Substitutions in a minibinder against a Clavibacter ArsR family regulator

An arginine on one of the target's helices marks the site, offering a positive charge beside a proline and near a loop rich in charged residues. The target is an ArsR family transcriptional regulator from Clavibacter michiganensis, and the binder is a three-helix protein of 65 residues. All structures and outcomes here are computational predictions, plausible but not verified by experiment.

Target sequence: MIVPRIRTCMAPPPLLVLYIPVDATSARLGHTREVPKRVNPPLPAEVGISVDALGSRVRVGLIRHLLAHGPKTRPELAREMDLSSSMVAKNLDMLEELGVVTLDPPRSEPDRKPRRYVVQQKRVDGMLKALSMALTGAL

Starting binder: SNSAEDERLKRLYVEDLMDMALVAREAGEPFDLEAAVADYKDDPDQDIIAEAVEEFKRLYRERFG

The two are predicted to dock like this:
């Protein structure tokens, strides 16, 4: 019997920053026209994704641990890094969503064996390149 | 929406419980669900965790029962 695959609902992508262009109409109604403040400044998409993936001590730590010690299950990571189970699970979910890690066995296979996380070095390298280009003005 | 985020979070906890259960199963050990849930005691999402525990039990039973 194959347990239905339990997919983590992907976090919705960051909503577009709502920009409300207003004109002099607001001034005639006695209201000062305001542009809504953005939660996040606009970034090129791949730069923003790279900040989301690598802008966390926990996520960088998880990547580093996996590179140093090879593929690991969530319980192994939580125990070996002395992190709470939910913290590890939430951060690995984000890394998987962004393609930084994959699972072995893959999610297409039934839940019969513990899954181990594997770092996708090509993805990490691409993110580092995007950050480098953004932060050195090469864009 | 809160409902979409709550559903995502519930599935995350179900997956975390399943990962723990599969590790215990591979080791030939009974899965201690109470201990696993106790690891979440400081998490703010207690209502969602309670739902995830019930869904995990159902899925585990379907899979291995």
């Amino acid at each position: 019997m194959i347990v239905p695959r339990i997919r983590t609902c992907m976090a919705p992508p960051p909503l577009l920053v709502l920009y409300i262009p207003v004109d002099a109409t607001s001034a005639r109604l006695g209201h000062t026209r305001e542009v809504p403040k953005r939660v996040n400044p606009p970034l090129p998409a791949e730069v923003g994704i790279s900040v989301d993936a690598l802008g966390s001590r926990v996520r960088v730590g998880l990547i580093r641990h996996l590179l140093a010690h090879g593929p690991k299950t969530r319980p192994e990571l939580a125990r070996e890094m002395d992190l709470s189970s939910s913290m590890v699970a939430k951060n690995l979910d984000m890394l998987e969503e962004l393609g930084v890690v994959t699972l072995d066995p893959p999610r297409s296979e039934p839940d019969r064996k513990p899954r181990r996380y594997v770092v996708q070095q090509k993805r990490v390298d691409g993110m580092l390149k995007a950050l480098s280009m953004a932060l050195t003005g090469a864009l | 929406s809160n409902s979409a985020e709550d559903e995502r979070l519930k599935r995350l906890y179900v997956e975390d419980l399943m990962d723990m259960a599969l590790v215990a199963r591979e080791a030939g050990e009974p899965f201690d669900l109470e201990a696993a849930v106790a690891d979440y005691k400081d998490d703010p999402d207690q209502d969602i965790i309670a739902e995830a525990v019930e869904e995990f039990k159902r899925l585990y039973r379907e899979r291995f029962g």

The binder initially lays its first helix across the site. Its E15 and D19 form salt bridges with that arginine, R74, while its L12 rests against the target's A89, K90 and D93 and its L22 against the loop from D111 to P114. Each step is compared with the working design, the best so far.

Step 1 changes R to S at position 11, E to Q at position 15 and L to I at position 22, and ranks far worse. Position 11 has no steady contact either way. Neutral Q15 gives up salt bridges with the target's R74 and R107, I22 loses the target's D111 and R112, and the pose shifts. Either loss could contribute.

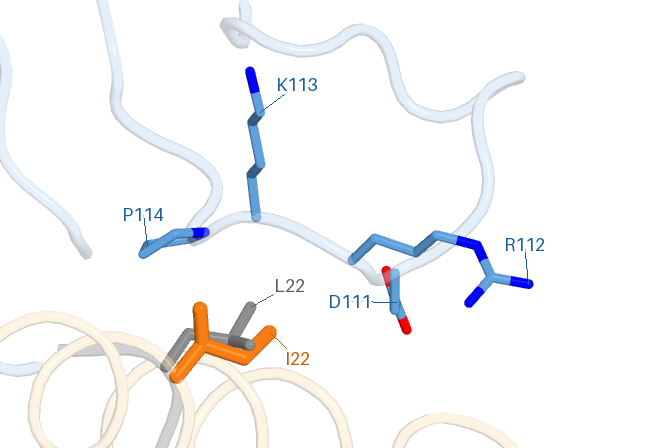
L to I at position 22 beside target D111 to P114, with the old side chain gray, the new one orange and target residues blue. Throughout, dashed lines are the polar contacts of just the one model drawn; some don't hold up in repeat predictions, and the text doesn't count them.

Step 2, E to S at position 15, ranks far better and becomes the working design. The salt bridges with the target's R74 and R107 give way to hydrogen bonds to R74 from both the serine's side chain and its backbone. The pose moves, so the small polar residue may let the first helix settle differently against the arginine.

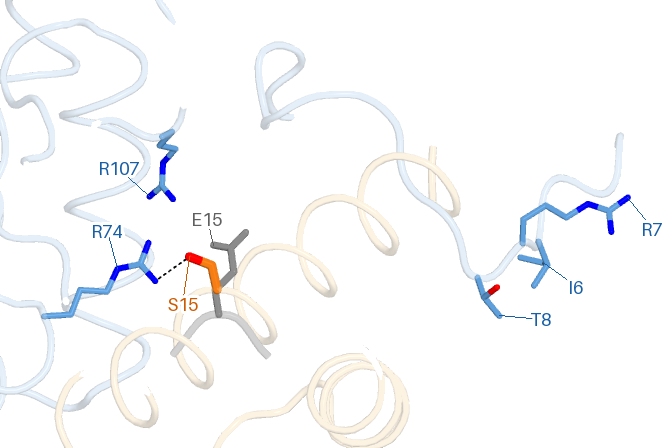
E to S at position 15, with target R74, R107 and I6 to T8.

In step 3, E to R at position 29 leaves the ranking about the same. Neither residue at this binder loop position holds a target contact. The pose nevertheless shifts, taking the binder's L12 and D16 toward the target's R74, so such movement alone need not signal a gain or loss.

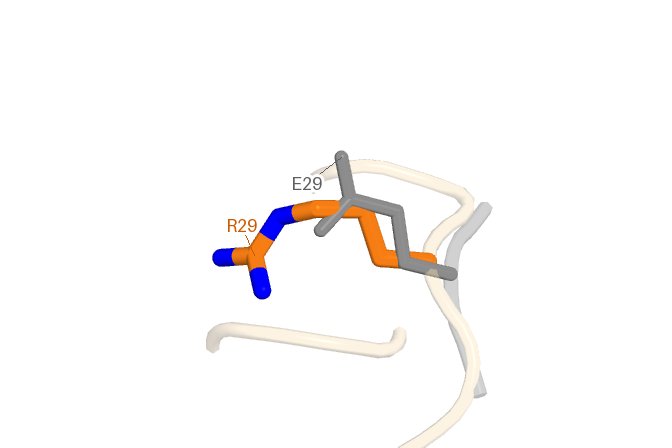
E to R at position 29, with no target residue close enough to draw.

Step 4, L to Y at position 12, ranks worse. The tyrosine keeps the leucine's contacts with the target's A89 and K90 and hydrogen-bonds to D93, but the binder's D19 loses its salt bridge with R74. The larger ring may displace the helix at a cost the new bond does not repay.

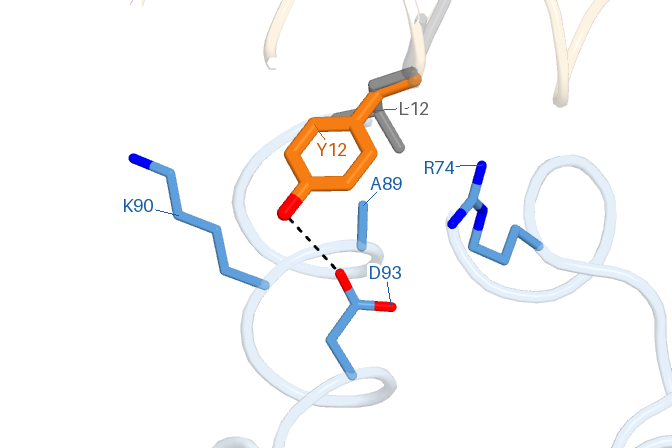
L to Y at position 12, with target R74, A89, K90 and D93.

Step 5 combines E to M at position 5, M to F at position 18 and D to S at position 19, and the design ranks far worse. Position 5 stays clear of the target. F18 only grazes the target's D111, which methionine lay against, and S19 trades the R74 salt bridge for contact with P75. The lost charge pair is a plausible cause, though it is not tested alone.

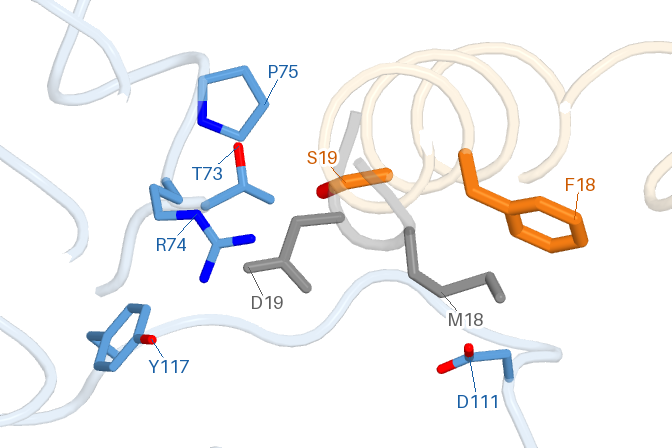
D to S at position 19 and M to F at position 18, with target R74, P75 and D111.

With A to L at position 4, step 6 ranks about level. Neither side chain reaches the target from this early part of the first helix, so the added hydrophobic bulk has no apparent partner.

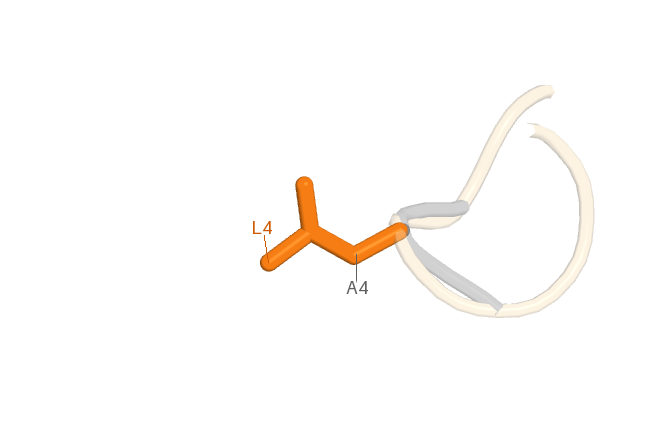
A to L at position 4, with no target residue within drawing range.

Step 7, Y to V at position 13, ranks far worse. The tyrosine only brushes the target's S86 and K90, and valine makes no steady contact, which hardly explains so large a drop. The pose shifts, and the smaller, beta-branched valine may support the helix or the binder's core less well.

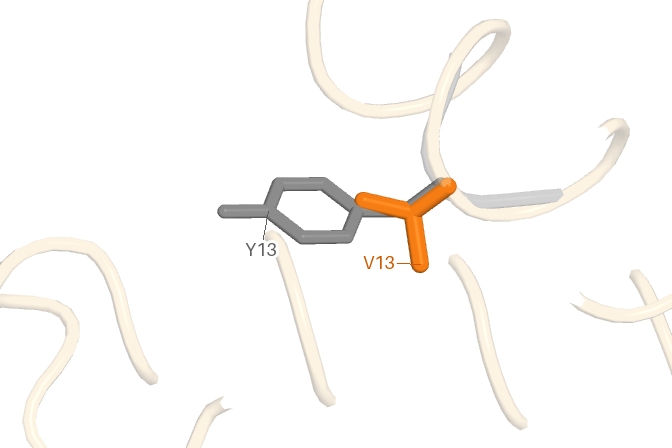
Y to V at position 13, with no target residue near enough to show.

Step 8 makes A to E at position 4, S to E at position 15 and D to N at position 45, and ranks better, becoming the working design. The restored E15 forms a salt bridge with the target's R74 in place of the serine's hydrogen bonds, while positions 4 and 45 have no steady contact before or after. In the shifted pose, the binder's L12 leaves K90 and D93 for R74, and its D16 leaves S85 for R74 and P75.

Since serine outranks glutamate in step 2, the better residue at position 15 seems to depend on the rest of the binder. E4 and N45 may act indirectly through charge or pose, but no single substitution can be credited.

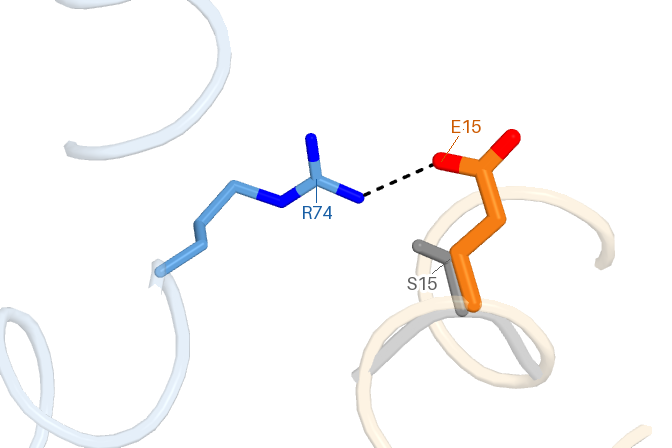
S to E at position 15, with target R74.

Step 9, D to L at position 39, makes no real difference to the ranking. The aspartate, on the binder's second helix, is only in marginal contact with the target's R79, and the leucine has no steady partner. Little seems to be at stake at this edge.

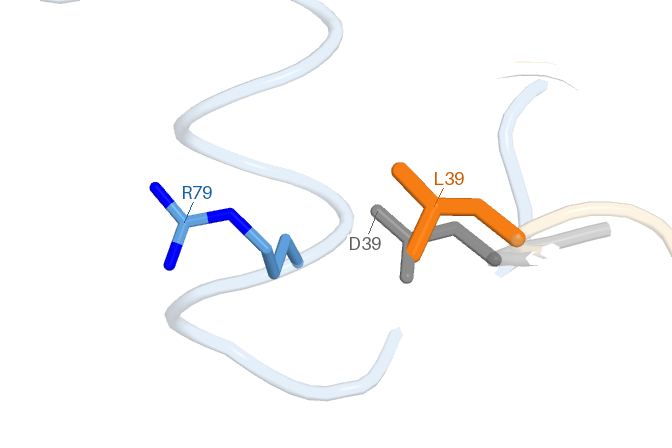
D to L at position 39, with target R79.

For step 10, M to I at position 20, the ranking is essentially unchanged. Both hydrophobic side chains lie against the target's P75, suggesting that the proline ring accepts either shape. The binder's R63 loses its packing against D111 without evident cost.

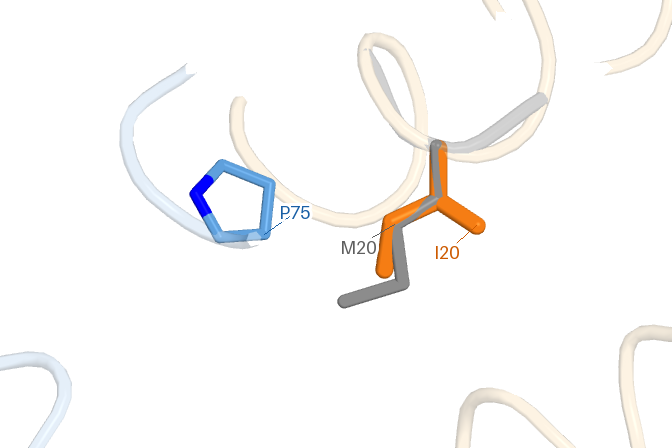
M to I at position 20, with target P75.

Step 11 introduces E to D at position 15, D to G at position 19 and R to D at position 63, and ranks worse. D15 keeps the salt bridge with the target's R74 but sits near the like-charged D111. Glycine loses the aspartate's contacts with T73 and P75 and its hydrogen bond to the R115 backbone. On the third helix, D63 drops all of the arginine's contacts, including a salt bridge with D111. A new hydrogen bond from the binder's R25 to the R112 backbone apparently does not compensate.

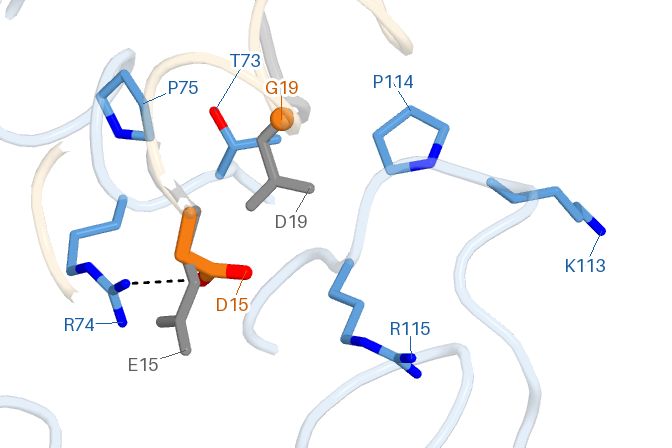
D to G at position 19 and E to D at position 15, with target T73 to P75 and K113 to R115.

In step 12, D to W at position 19, Y to T at position 40 and R to Q at position 63 together rank far worse. The model cannot place this variant reliably, so its contacts are unknown. Tryptophan may be too large for the space D19 occupies by the target's T73, P75 and R115, and glutamine cannot reproduce the charge pair with D111. The binder's Y40 had only slight contact with S85.

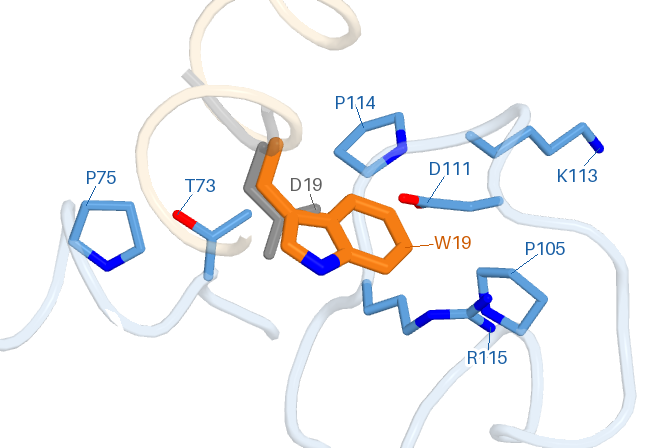
D to W at position 19, laid onto the earlier pose near target T73, P75, P114 and R115.

Step 13 changes L to T at position 22, D to W at position 39 and F to Q at position 64, and ranks far worse, with no dependable pose. Threonine offers less hydrophobic surface than the leucine that lay along the target's R112 to P114. The binder's D39 and F64 only skimmed R79 and R112, respectively, though losing the phenylalanine could also disturb the fold.

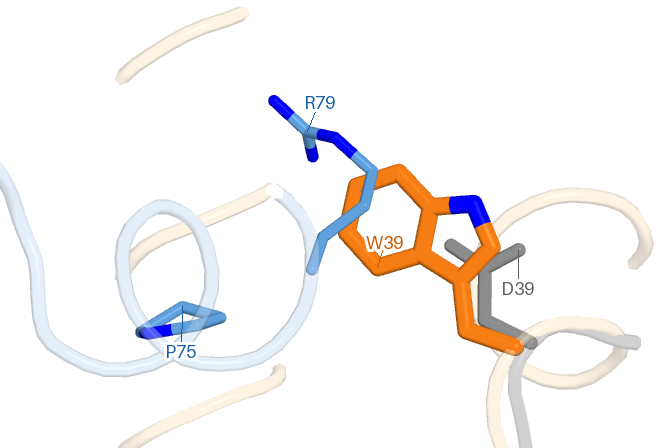
D to W at position 39, laid onto the earlier pose near target P75 and R79.

Step 14, with L to Q at position 9, D to Y at position 19 and E to L at position 26, ranks far worse. Again the placement is uncertain. The binder's L9 had little contact with the target's S86, but tyrosine may crowd the site of D19, and leucine cannot keep the salt bridge from E26 to the target's R116.

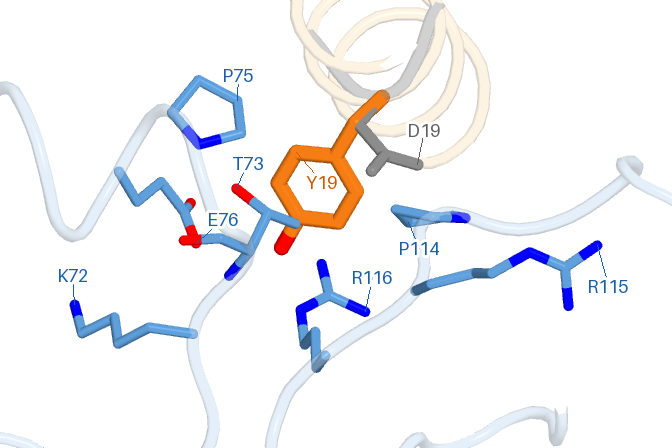
D to Y at position 19, laid onto the earlier pose near target T73, P75 and P114 to R116.

Step 15 makes L to I at position 22 alone, and the design ranks far worse. Leucine lies along the target's R112, K113 and P114, whereas isoleucine meets only P114. The binder also loses the hydrogen bond from D19 to R115 and the salt bridge from E26 to R116. The two side chains are isomers, so shape is the likely cause: branching nearer the backbone seems to fit this loop poorly.

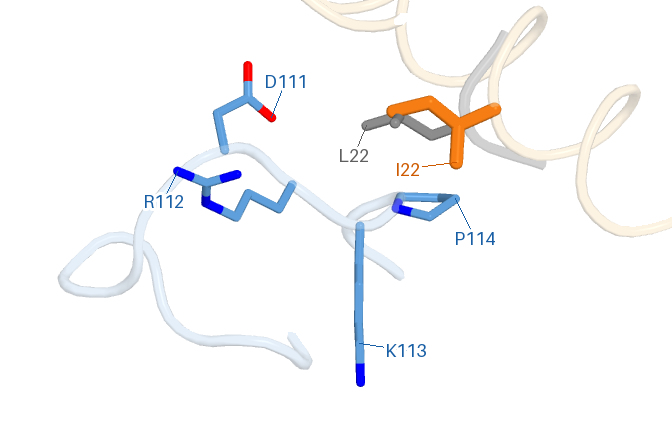
L to I at position 22, with target D111, R112, K113 and P114.

Step 16 joins L to I at position 12, E to Q at position 15 and E to W at position 26, and ranks far worse. No trustworthy pose emerges. The substitutions remove the acids that paired with the target's R74 and R116 and reshape the side chain that rested on R74, S85 and A89. Their separate effects are unknown.

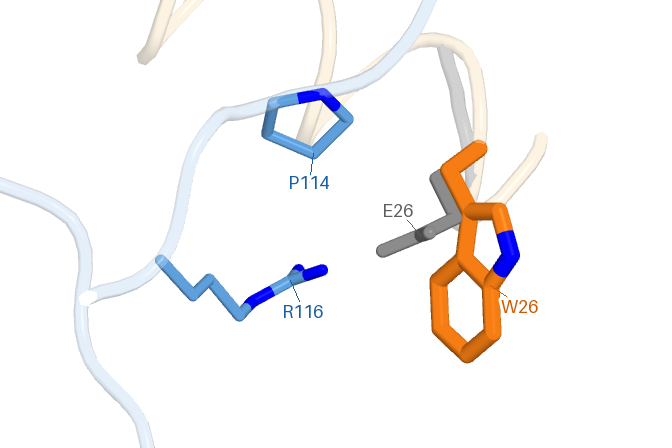
E to W at position 26, laid onto the earlier pose near target P114 and R116.

In step 17, E to A at position 26 ranks far worse. Glutamate lies against the target's P114 and forms a salt bridge with R116 on a strand, while alanine reaches neither. Both length and charge probably matter, consistent with the poor rankings of the variants carrying leucine or tryptophan here.

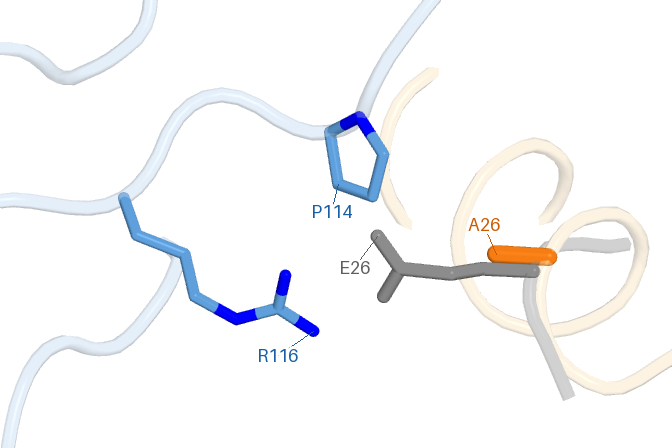
E to A at position 26, with target P114 and R116.

The best design overall is that of step 8, which ranks far better than the start and has a confidently predicted interface. With position 15 back to glutamate, it differs from the start only by A to E at position 4 and D to N at position 45. Neither new residue holds a target contact, so the contacts do not directly explain the gain.

Final binder: SNSEEDERLKRLYVEDLMDMALVAREAGEPFDLEAAVADYKDDPNQDIIAEAVEEFKRLYRERFG

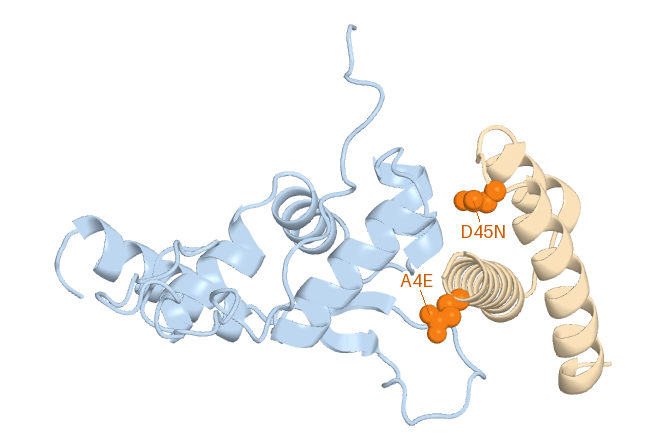
The final complex, with the target pale blue, the binder pale orange and the side chains that differ from the start as orange spheres.

The predictions favor a first helix that presents acids to the target's arginines and well-fitted hydrophobic groups to its prolines. The clearest preferences are for binder L22 along the loop at P114 and binder E26 reaching R116. The target's R74 pairs with binder E15 and D16, although serine at position 15 also does well in one background. Binder L12 suits the surface near A89, V23 covers P114, and either methionine or isoleucine serves at position 20 against P75. Binder D19 near R115 and R63 against D111 appear worth keeping, though they are only replaced in combinations.

The predictions argue against isoleucine at position 22, alanine at 26, tyrosine at 12 and valine at 13, and less directly against aromatic residues at 19 and glutamine at 15. Binder positions 4, 29 and 39 tolerate the single substitutions tried.